# Mutations of a minibinder against a WGR domain-containing protein

Target, WGR domain-containing protein: MSGFWNYRVIYCEGKDNESALYQIHEVEYNINGKVTNWSETGAAPFGHTIEELQADSDRLKSAFEKPVLKVVRKQRGYELVEVETGEEAYAEPPTALKG

Starting minibinder: SEAAIRAAVREQAQRLKRAVRYALEGKSEADIEAAGRAFRKVRGVATNPSLSLREIAERLEALRREAEGNGELIEPVRKNFRHFFDIALRILRQ

The two are predicted to dock like this:
Amino acid sequence: MSGFWNYRVIYCEGKDNESALYQIHEVEYNINGKVTNWSETGAAPFGHTIEELQADSDRLKSAFEKPVLKVVRKQRGYELVEVETGEEAYAEPPTALKG
Amino acid sequence: SEAAIRAAVREQAQRLKRAVRYALEGKSEADIEAAGRAFRKVRGVATNPSLSLREIAERLEALRREAEGNGELIEPVRKNFRHFFDIALRILRQ
Repeated sequence: MSGFWNYRVIYCEGKDNESALYQIHEVEYNINGKVTNWSETGAAPFGHTIEELQADSDRLKSAFEKPVLKVVRKQRGYELVEVETGEEAYAEPPTALKG
Repeated sequence: SEAAIRAAVREQAQRLKRAVRYALEGKSEADIEAAGRAFRKVRGVATNPSLSLREIAERLEALRREAEGNGELIEPVRKNFRHFFDIALRILRQ
């Protein structure tokens, strides 16, 4: 598993206005910070102990520190872009990967 | 329904992926690669539309035994695979 991942908020308009929603998804990036994949469904926190559940919940909250994304259809597939700017989604690689 | 069971098993595989990522924070490349190989086998079975629910259960049972005997998996990772197999097989055998 090269690269890194984080949680991001993804806005989905749905197939009608009443199904529009925001969900937190797992998003994966290559070592340059470009998105390579994301989870199909929204993430719910879980853990095998109450402490693990709390830690996962805290990590989900970090999604609010970054721009909201949406899925756009491109000629060769789907991409994640920032809702406000339309720019391709990006994340700063962790210091350990910048070597 | 069969569709609901398949979706539930796929969701458990996604949870396993996330739990294994957490367990691998700060671990060696060898640990990460061994976990990745084991996870891809699980995902290949859990998401295969050509397998019946019975075949999925049989193959996941075999992968459970393989993971328990896999000395390349660090214990936090092995624990997460064990939890996944317990839950996924319960779903498939209801």

All structures were predicted, and every effect was inferred by comparing modelled interfaces, not by measurement.

Design 1. The binder received Arg21Lys, Asp31Ala, Ile32Trp and His83Leu. Arg21 (helix 1) had met target Trp5, Glu26 and Glu28; Asp31 and Ile32 (helix 2) had made little contact; His83 (helix 4) had rested on target His48. These mutations gave much tighter predicted binding, and all entered the working design. Lys21 kept the salt bridges to both glutamates, Trp32 covered target Met1, Ser2 and Gly3, and Leu83 stayed against His48. Fuller burial of the target's N-terminus may have helped, but no mutation was isolated.

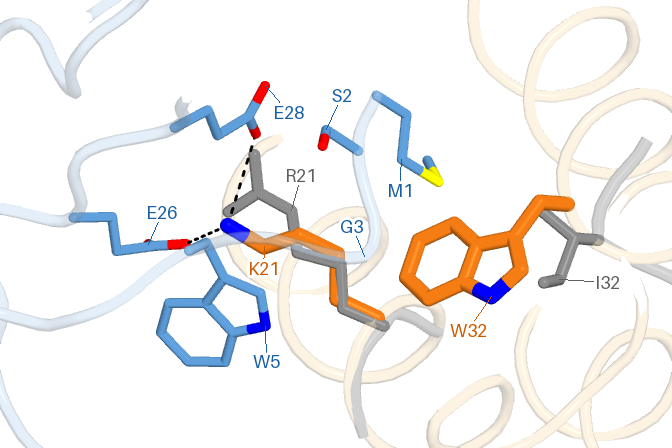
Arg21Lys and Ile32Trp near target Met1, Trp5, Glu26 and Glu28, with old side chains gray, new ones orange and target residues blue. Throughout, dashed lines are the polar contacts of just the one model drawn; a bond that most other predictions lack is treated as absent in the text.

Design 2. Arg15Phe, Arg18Tyr, Lys21Ile and Phe39Tyr were combined. Arg15 had touched target Phe46, Arg18 had paired with Glu26 and Asp56, Lys21 with Glu26 and Glu28, and Phe39 had touched Met1. This form was predicted to grip the target far less tightly and could not be placed reliably. Removing positive charges from an acidic site was a likely cause.

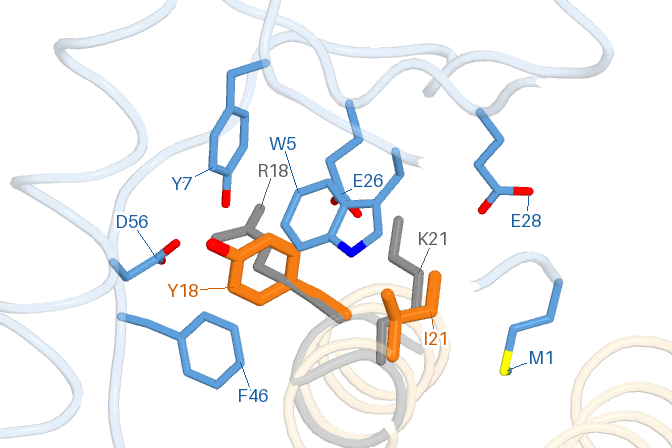
Arg18Tyr and Lys21Ile, overlaid on the earlier pose, near target Glu26, Glu28 and Asp56.

Design 3. The mutations were Arg15Lys, Tyr22Arg, Phe39Tyr and Asn80Gln. Tyr22 had lain against target Trp5 and Arg59 and hydrogen-bonded to Asp56; Arg15 had touched Phe46, Phe39 had touched Met1, and Asn80 had grazed His48. Predicted affinity fell sharply. Arg22 formed a salt bridge with Asp56 but left Arg59, and Tyr39 lost Met1. Either loss could have contributed.

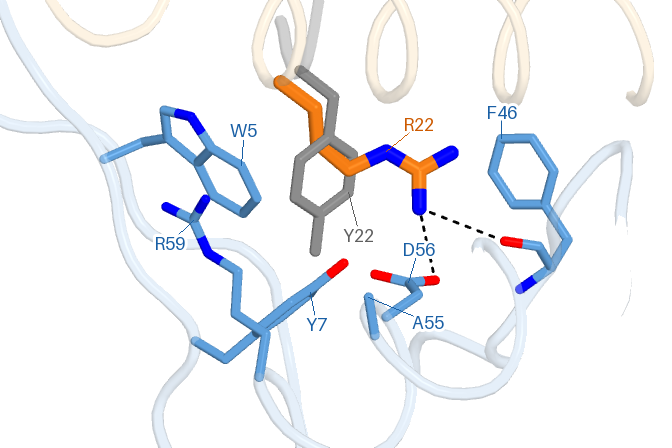
Tyr22Arg near target Trp5, Phe46, Asp56 and Arg59.

Design 4. Trp32His replaced the ring covering target Met1, Ser2 and Gly3. The variant was predicted to rank alongside the working design, which was retained. His32 lost Gly3 but hydrogen-bonded to the Met1 backbone, perhaps compensating for its smaller surface.

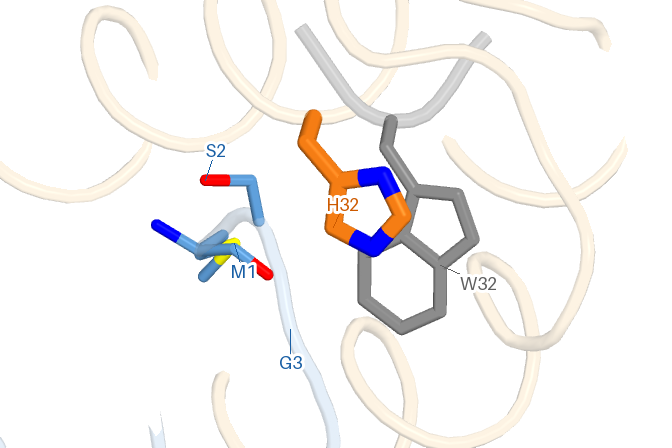
Trp32His near target Met1, Ser2 and Gly3.

Design 5. Arg18Lys altered the helix 1 residue that bridged target Glu26 and Asp56, lay against Phe46 and hydrogen-bonded to the Ala44 backbone. The mutation gave much looser predicted binding. Lys18 kept most contacts and added a hydrogen bond to target Tyr7, but lost the Glu26 salt bridge. A single amine apparently could not span both acids as arginine's broad guanidinium group had.

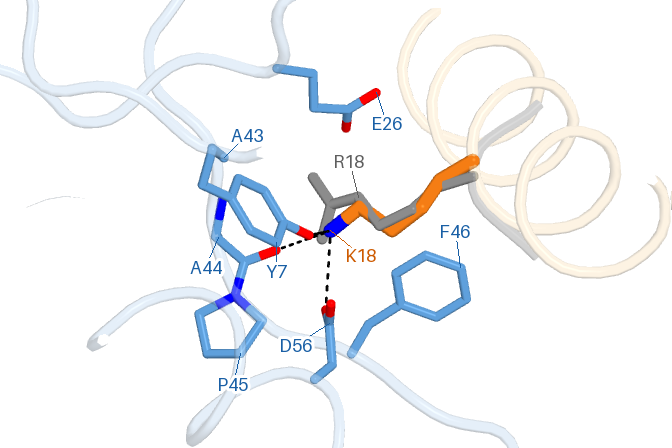
Arg18Lys near target Tyr7, Glu26, Ala44, Phe46 and Asp56.

Design 6. Arg18Tyr alone placed a ring where arginine had linked target Glu26 and Asp56. The modelled grip was far weaker, and no dependable complex emerged. A neutral ring could form neither salt bridge, and this mutation may have sufficed to explain design 2.

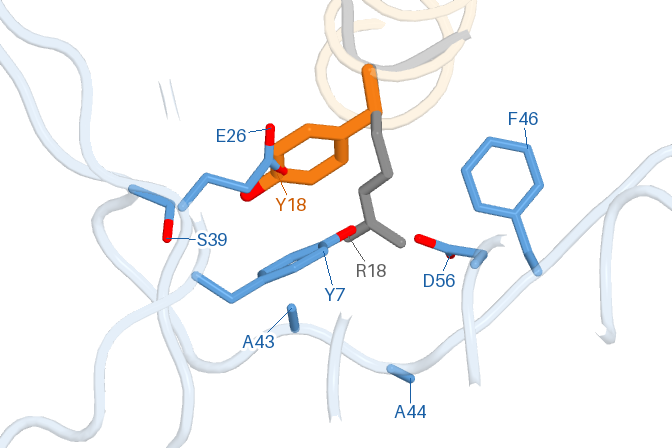
Arg18Tyr, overlaid on the earlier pose, near target Glu26, Phe46 and Asp56.

Design 7. Arg18Gln, Lys21Ala and Glu25Asn neutralized residues that had paired with target Glu26, Asp56, Glu28 and Arg59. Predicted affinity dropped steeply, and the binder's position became uncertain. The loss of Arg18 was a likely contributor, since even lysine had been a poor substitute.

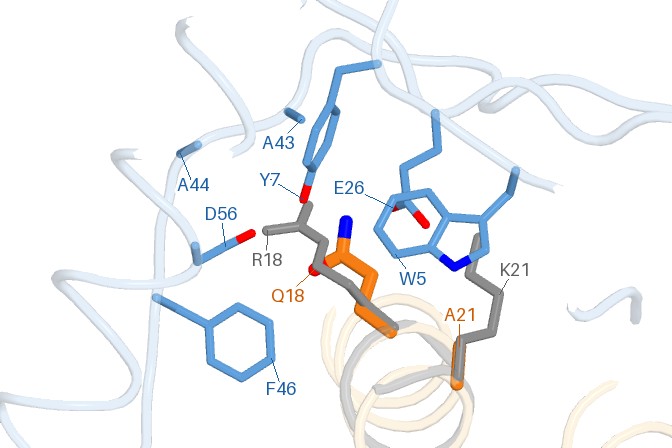
Arg18Gln and Lys21Ala, overlaid on the earlier pose, near target Trp5, Glu26 and Asp56.

Design 8. Tyr22Phe removed the hydroxyl that had hydrogen-bonded to target Asp56. In the predictions, the binder ranked below the working design. Phe22 still lay against target Trp5, Asp56 and Arg59, suggesting that the hydrogen bond added something beyond the ring's packing.

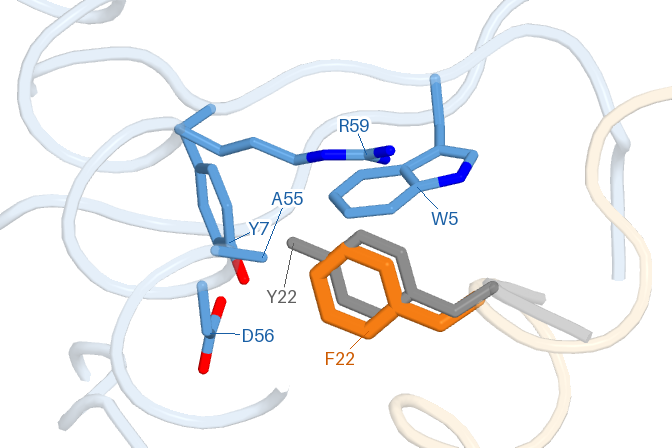
Tyr22Phe near target Trp5, Asp56 and Arg59.

Design 9. Arg18Tyr, Tyr22Gln and Trp32Ser changed residues that had engaged target Glu26 and Asp56, Trp5 and Arg59, and the N-terminus, respectively. Much looser binding was predicted, without a trustworthy binding mode. Arg18Tyr had done this alone, so the other mutations could not be judged.

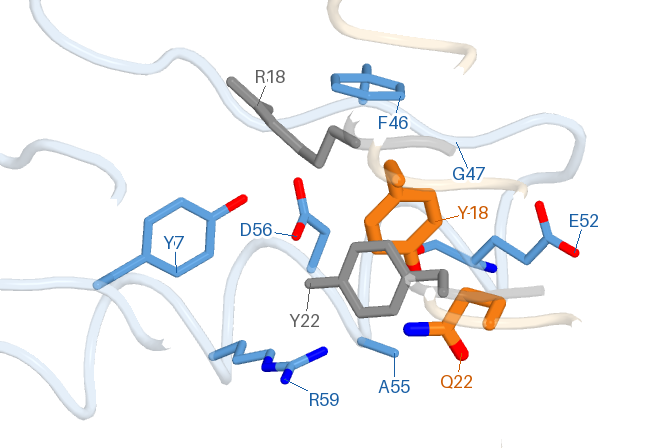
Arg18Tyr and Tyr22Gln near target Phe46, Asp56 and Arg59.

Design 10. Arg15Asn shortened a helix 1 side chain lying against target Phe46. This form was predicted to hold the target less tightly. Asn15 still touched Phe46, so the contacts did not explain the decline; arginine's length or charge may have mattered.

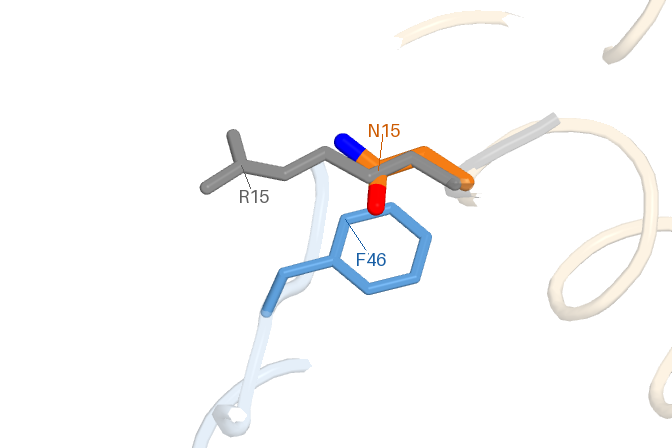
Arg15Asn beside target Phe46.

Design 11. Arg15Lys, Lys21Glu, Leu24Gln and Glu25Leu were introduced together. Arg15 had touched target Phe46, Lys21 had paired with Glu26 and Glu28, Leu24 had brushed Met1, and Glu25 had paired with Arg59. Computed affinity went down greatly, and the docking was unreliable. Repulsion between Glu21 and the target glutamates was one plausible cause.

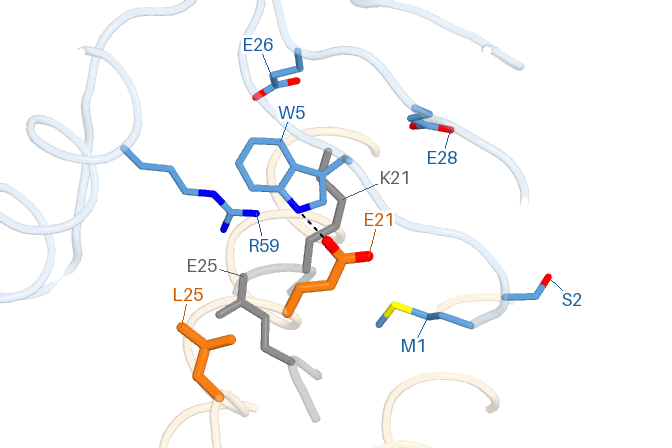
Lys21Glu and Glu25Leu near target Glu26, Glu28 and Arg59.

Design 12. The mutations were Arg15Glu, Lys17Phe, Glu25Arg and Asn80Gln. Lys17 and Glu25 had formed salt bridges with target Glu28 and Arg59, while Arg15 had touched Phe46 and Asn80 had skimmed His48. The predicted rank was far below the working design, with no credible placement. Neither salt bridge remained possible, which probably contributed.

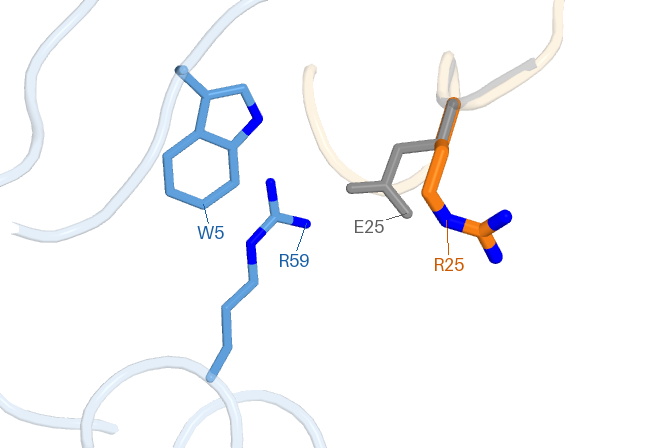
Glu25Arg, overlaid on the earlier pose, near target Trp5 and Arg59.

Design 13. Lys17Arg changed a helix 1 residue that had touched target Met1 and paired with Glu28. It gave tighter predicted binding and joined the working design. Arg17 had the same partners, so the contacts left the gain unexplained, although guanidinium may have met the carboxylate with better geometry.

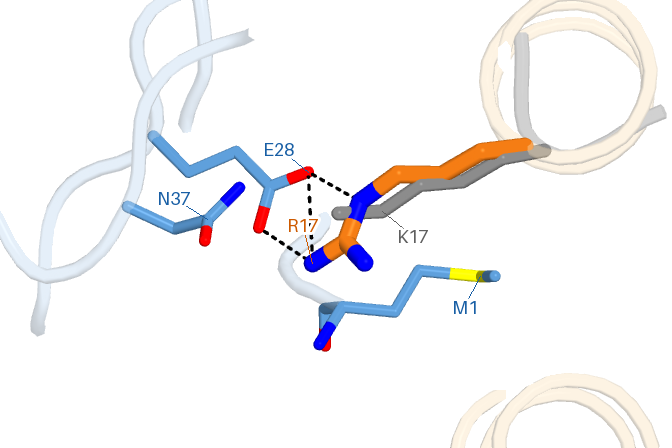
Lys17Arg near target Met1, Glu28 and Asn37.

Design 14. Trp32Leu, Phe39Asp and Arg43Glu altered helix 2, where Trp32 and Phe39 had contacted the target's N-terminus and Arg43 had grazed its Asn37. The modelled grip weakened. Leu32 lost target Gly3 but made a backbone hydrogen bond with Met1, Asp39 remained against Met1, and Glu43 had no lasting contact. As a smaller residue 32 had been tolerated in design 4, the added negative charges may have been responsible.

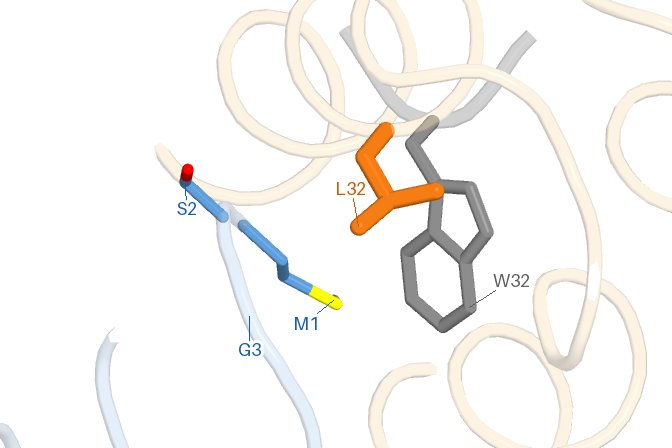
Trp32Leu near target Met1, Ser2 and Gly3.

Design 15. Glu25Ile replaced the loop residue paired with target Arg59. Predicted affinity decreased. Ile25 only brushed target Trp5 and Arg59, apparently too little to make up for the salt bridge.

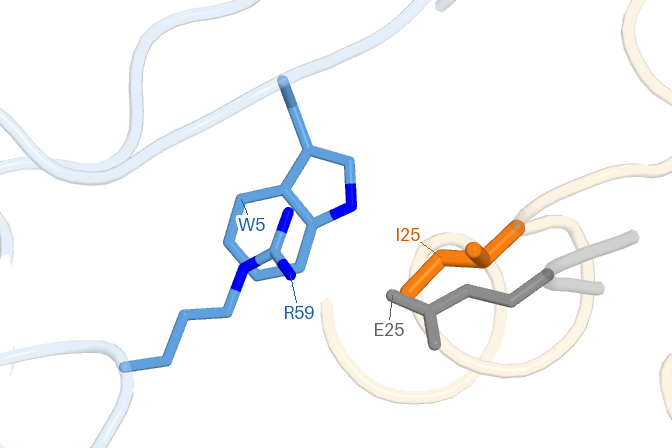
Glu25Ile near target Trp5 and Arg59.

Design 16. Leu24Ile, Asn80Tyr and Asp86Glu were combined. Leu24 and Asn80 had made only marginal contact with target Met1 and His48, and Asp86 had no steady partner. The variant was predicted to outrank the working design and replaced it. Ile24 settled against target Met1, Ser2 and Gly3, while Trp32 exchanged Met1 for Leu97. Tyr80 lay on target His48 and hydrogen-bonded to Glu52; Glu86 stayed uninvolved. Filling out either edge of the interface could have produced the gain.

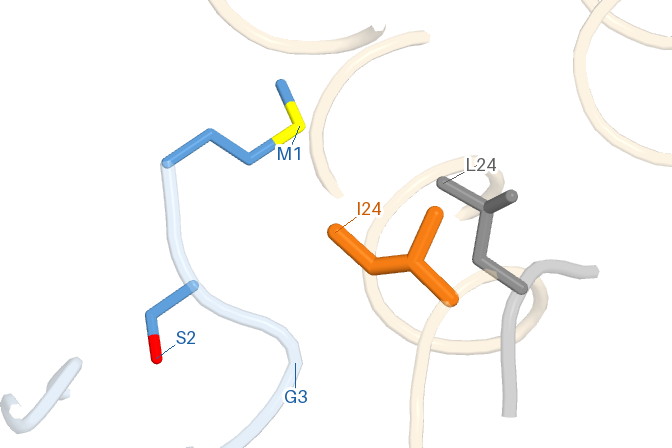
Leu24Ile near target Met1, Ser2 and Gly3.

Design 17. The mutations were Arg17Asn, Tyr22Trp and Trp32Met. Arg17 had paired with target Glu28, Tyr22 had hydrogen-bonded to Asp56, and Trp32 had covered Ser2, Gly3, Phe4 and Leu97. Together they gave much looser predicted binding. Trp22 preserved the tyrosine's contacts, but Asn17 offered Glu28 only a hydrogen bond, and Met32 made only a backbone hydrogen bond with Met1. The missing salt bridge and thinner N-terminal packing were the likelier causes.

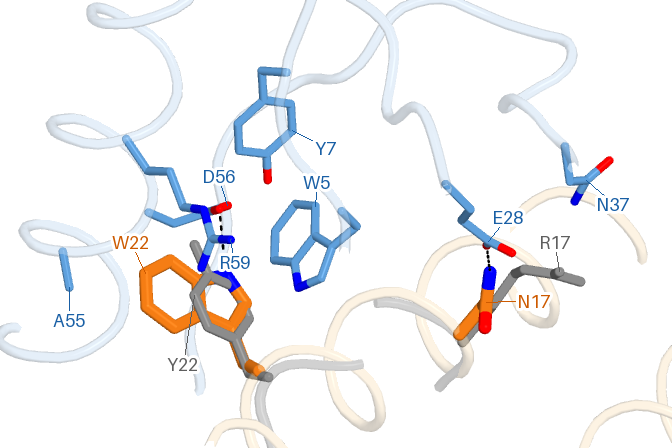
Tyr22Trp and Arg17Asn near target Trp5, Glu28, Asp56 and Arg59.

Design 18. Glu25Arg alone reversed the charge facing target Arg59. This form was predicted to grip far less tightly, and its orientation was unresolved. Repulsion between the arginines would explain why it fared worse than the neutral isoleucine had.

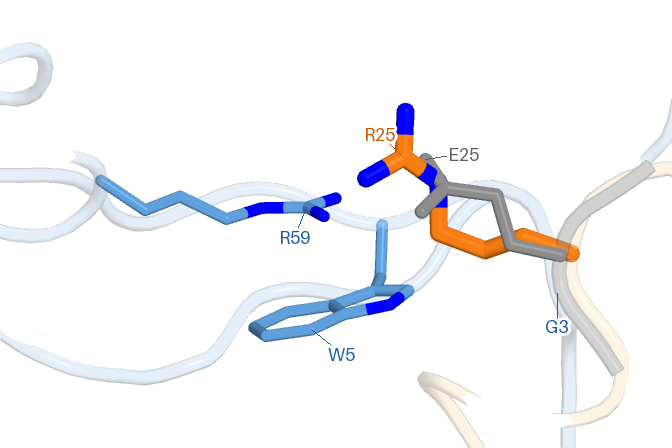
Glu25Arg, overlaid on the earlier pose, near target Gly3, Trp5 and Arg59.

Design 19. Arg15His, Arg18Leu, Lys21Phe and Leu83Ile were introduced. Arg15 and Leu83 had touched target Phe46 and His48, while Arg18 and Lys21 had engaged Glu26, Glu28 and Asp56. Predicted affinity fell steeply, and no convincing complex formed. Hydrophobic replacements presumably left those acids without partners.

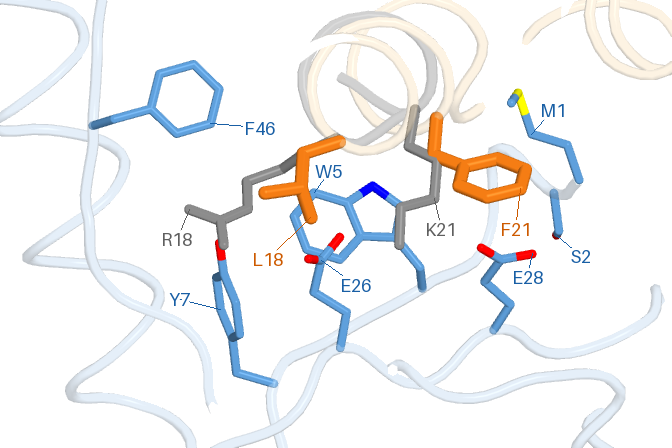
Arg18Leu and Lys21Phe, overlaid on the earlier pose, near target Glu26, Glu28 and Phe46.

Design 16 was the best overall, with a confidently modelled interface and much stronger predicted binding than the start. It carried Lys17Arg, Arg21Lys, Leu24Ile, Asp31Ala, Ile32Trp, Asn80Tyr, His83Leu and Asp86Glu.

Final minibinder: SEAAIRAAVREQAQRLRRAVKYAIEGKSEAAWEAAGRAFRKVRGVATNPSLSLREIAERLEALRREAEGNGELIEPVRKYFRLFFEIALRILRQ

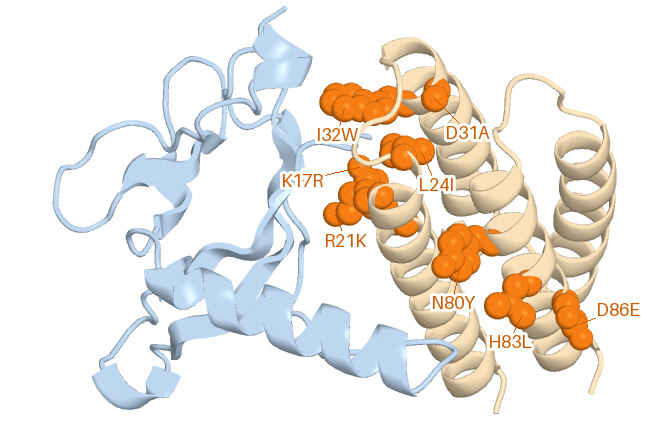
The whole final complex, with the target pale blue, the binder pale orange and side chains that differ from the start as orange spheres.

The predictions favored a positively charged helix 1 facing target Glu26, Glu28 and Asp56. Binder position 18 needed arginine, and every design replacing it fared far worse. Arginine was also preferred over lysine at 17 and over asparagine at 15, beside target Phe46, while lysine at 21 bridged both glutamates. Tyrosine at 22 supplied a ring against target Trp5 and Arg59 and a hydrogen bond to Asp56, and glutamate at 25 complemented Arg59.

At the edges, the favored design placed Ile24, Trp32 and Phe39 around the target's N-terminus, and Tyr80 and Leu83 against its His48. Their individual benefits were not established, and histidine served about as well at 32 when tested. The predictions argued against replacing Arg18, removing the Tyr22 hydroxyl, neutralizing or reversing Glu25, and combining mutations that stripped positive charge from helix 1.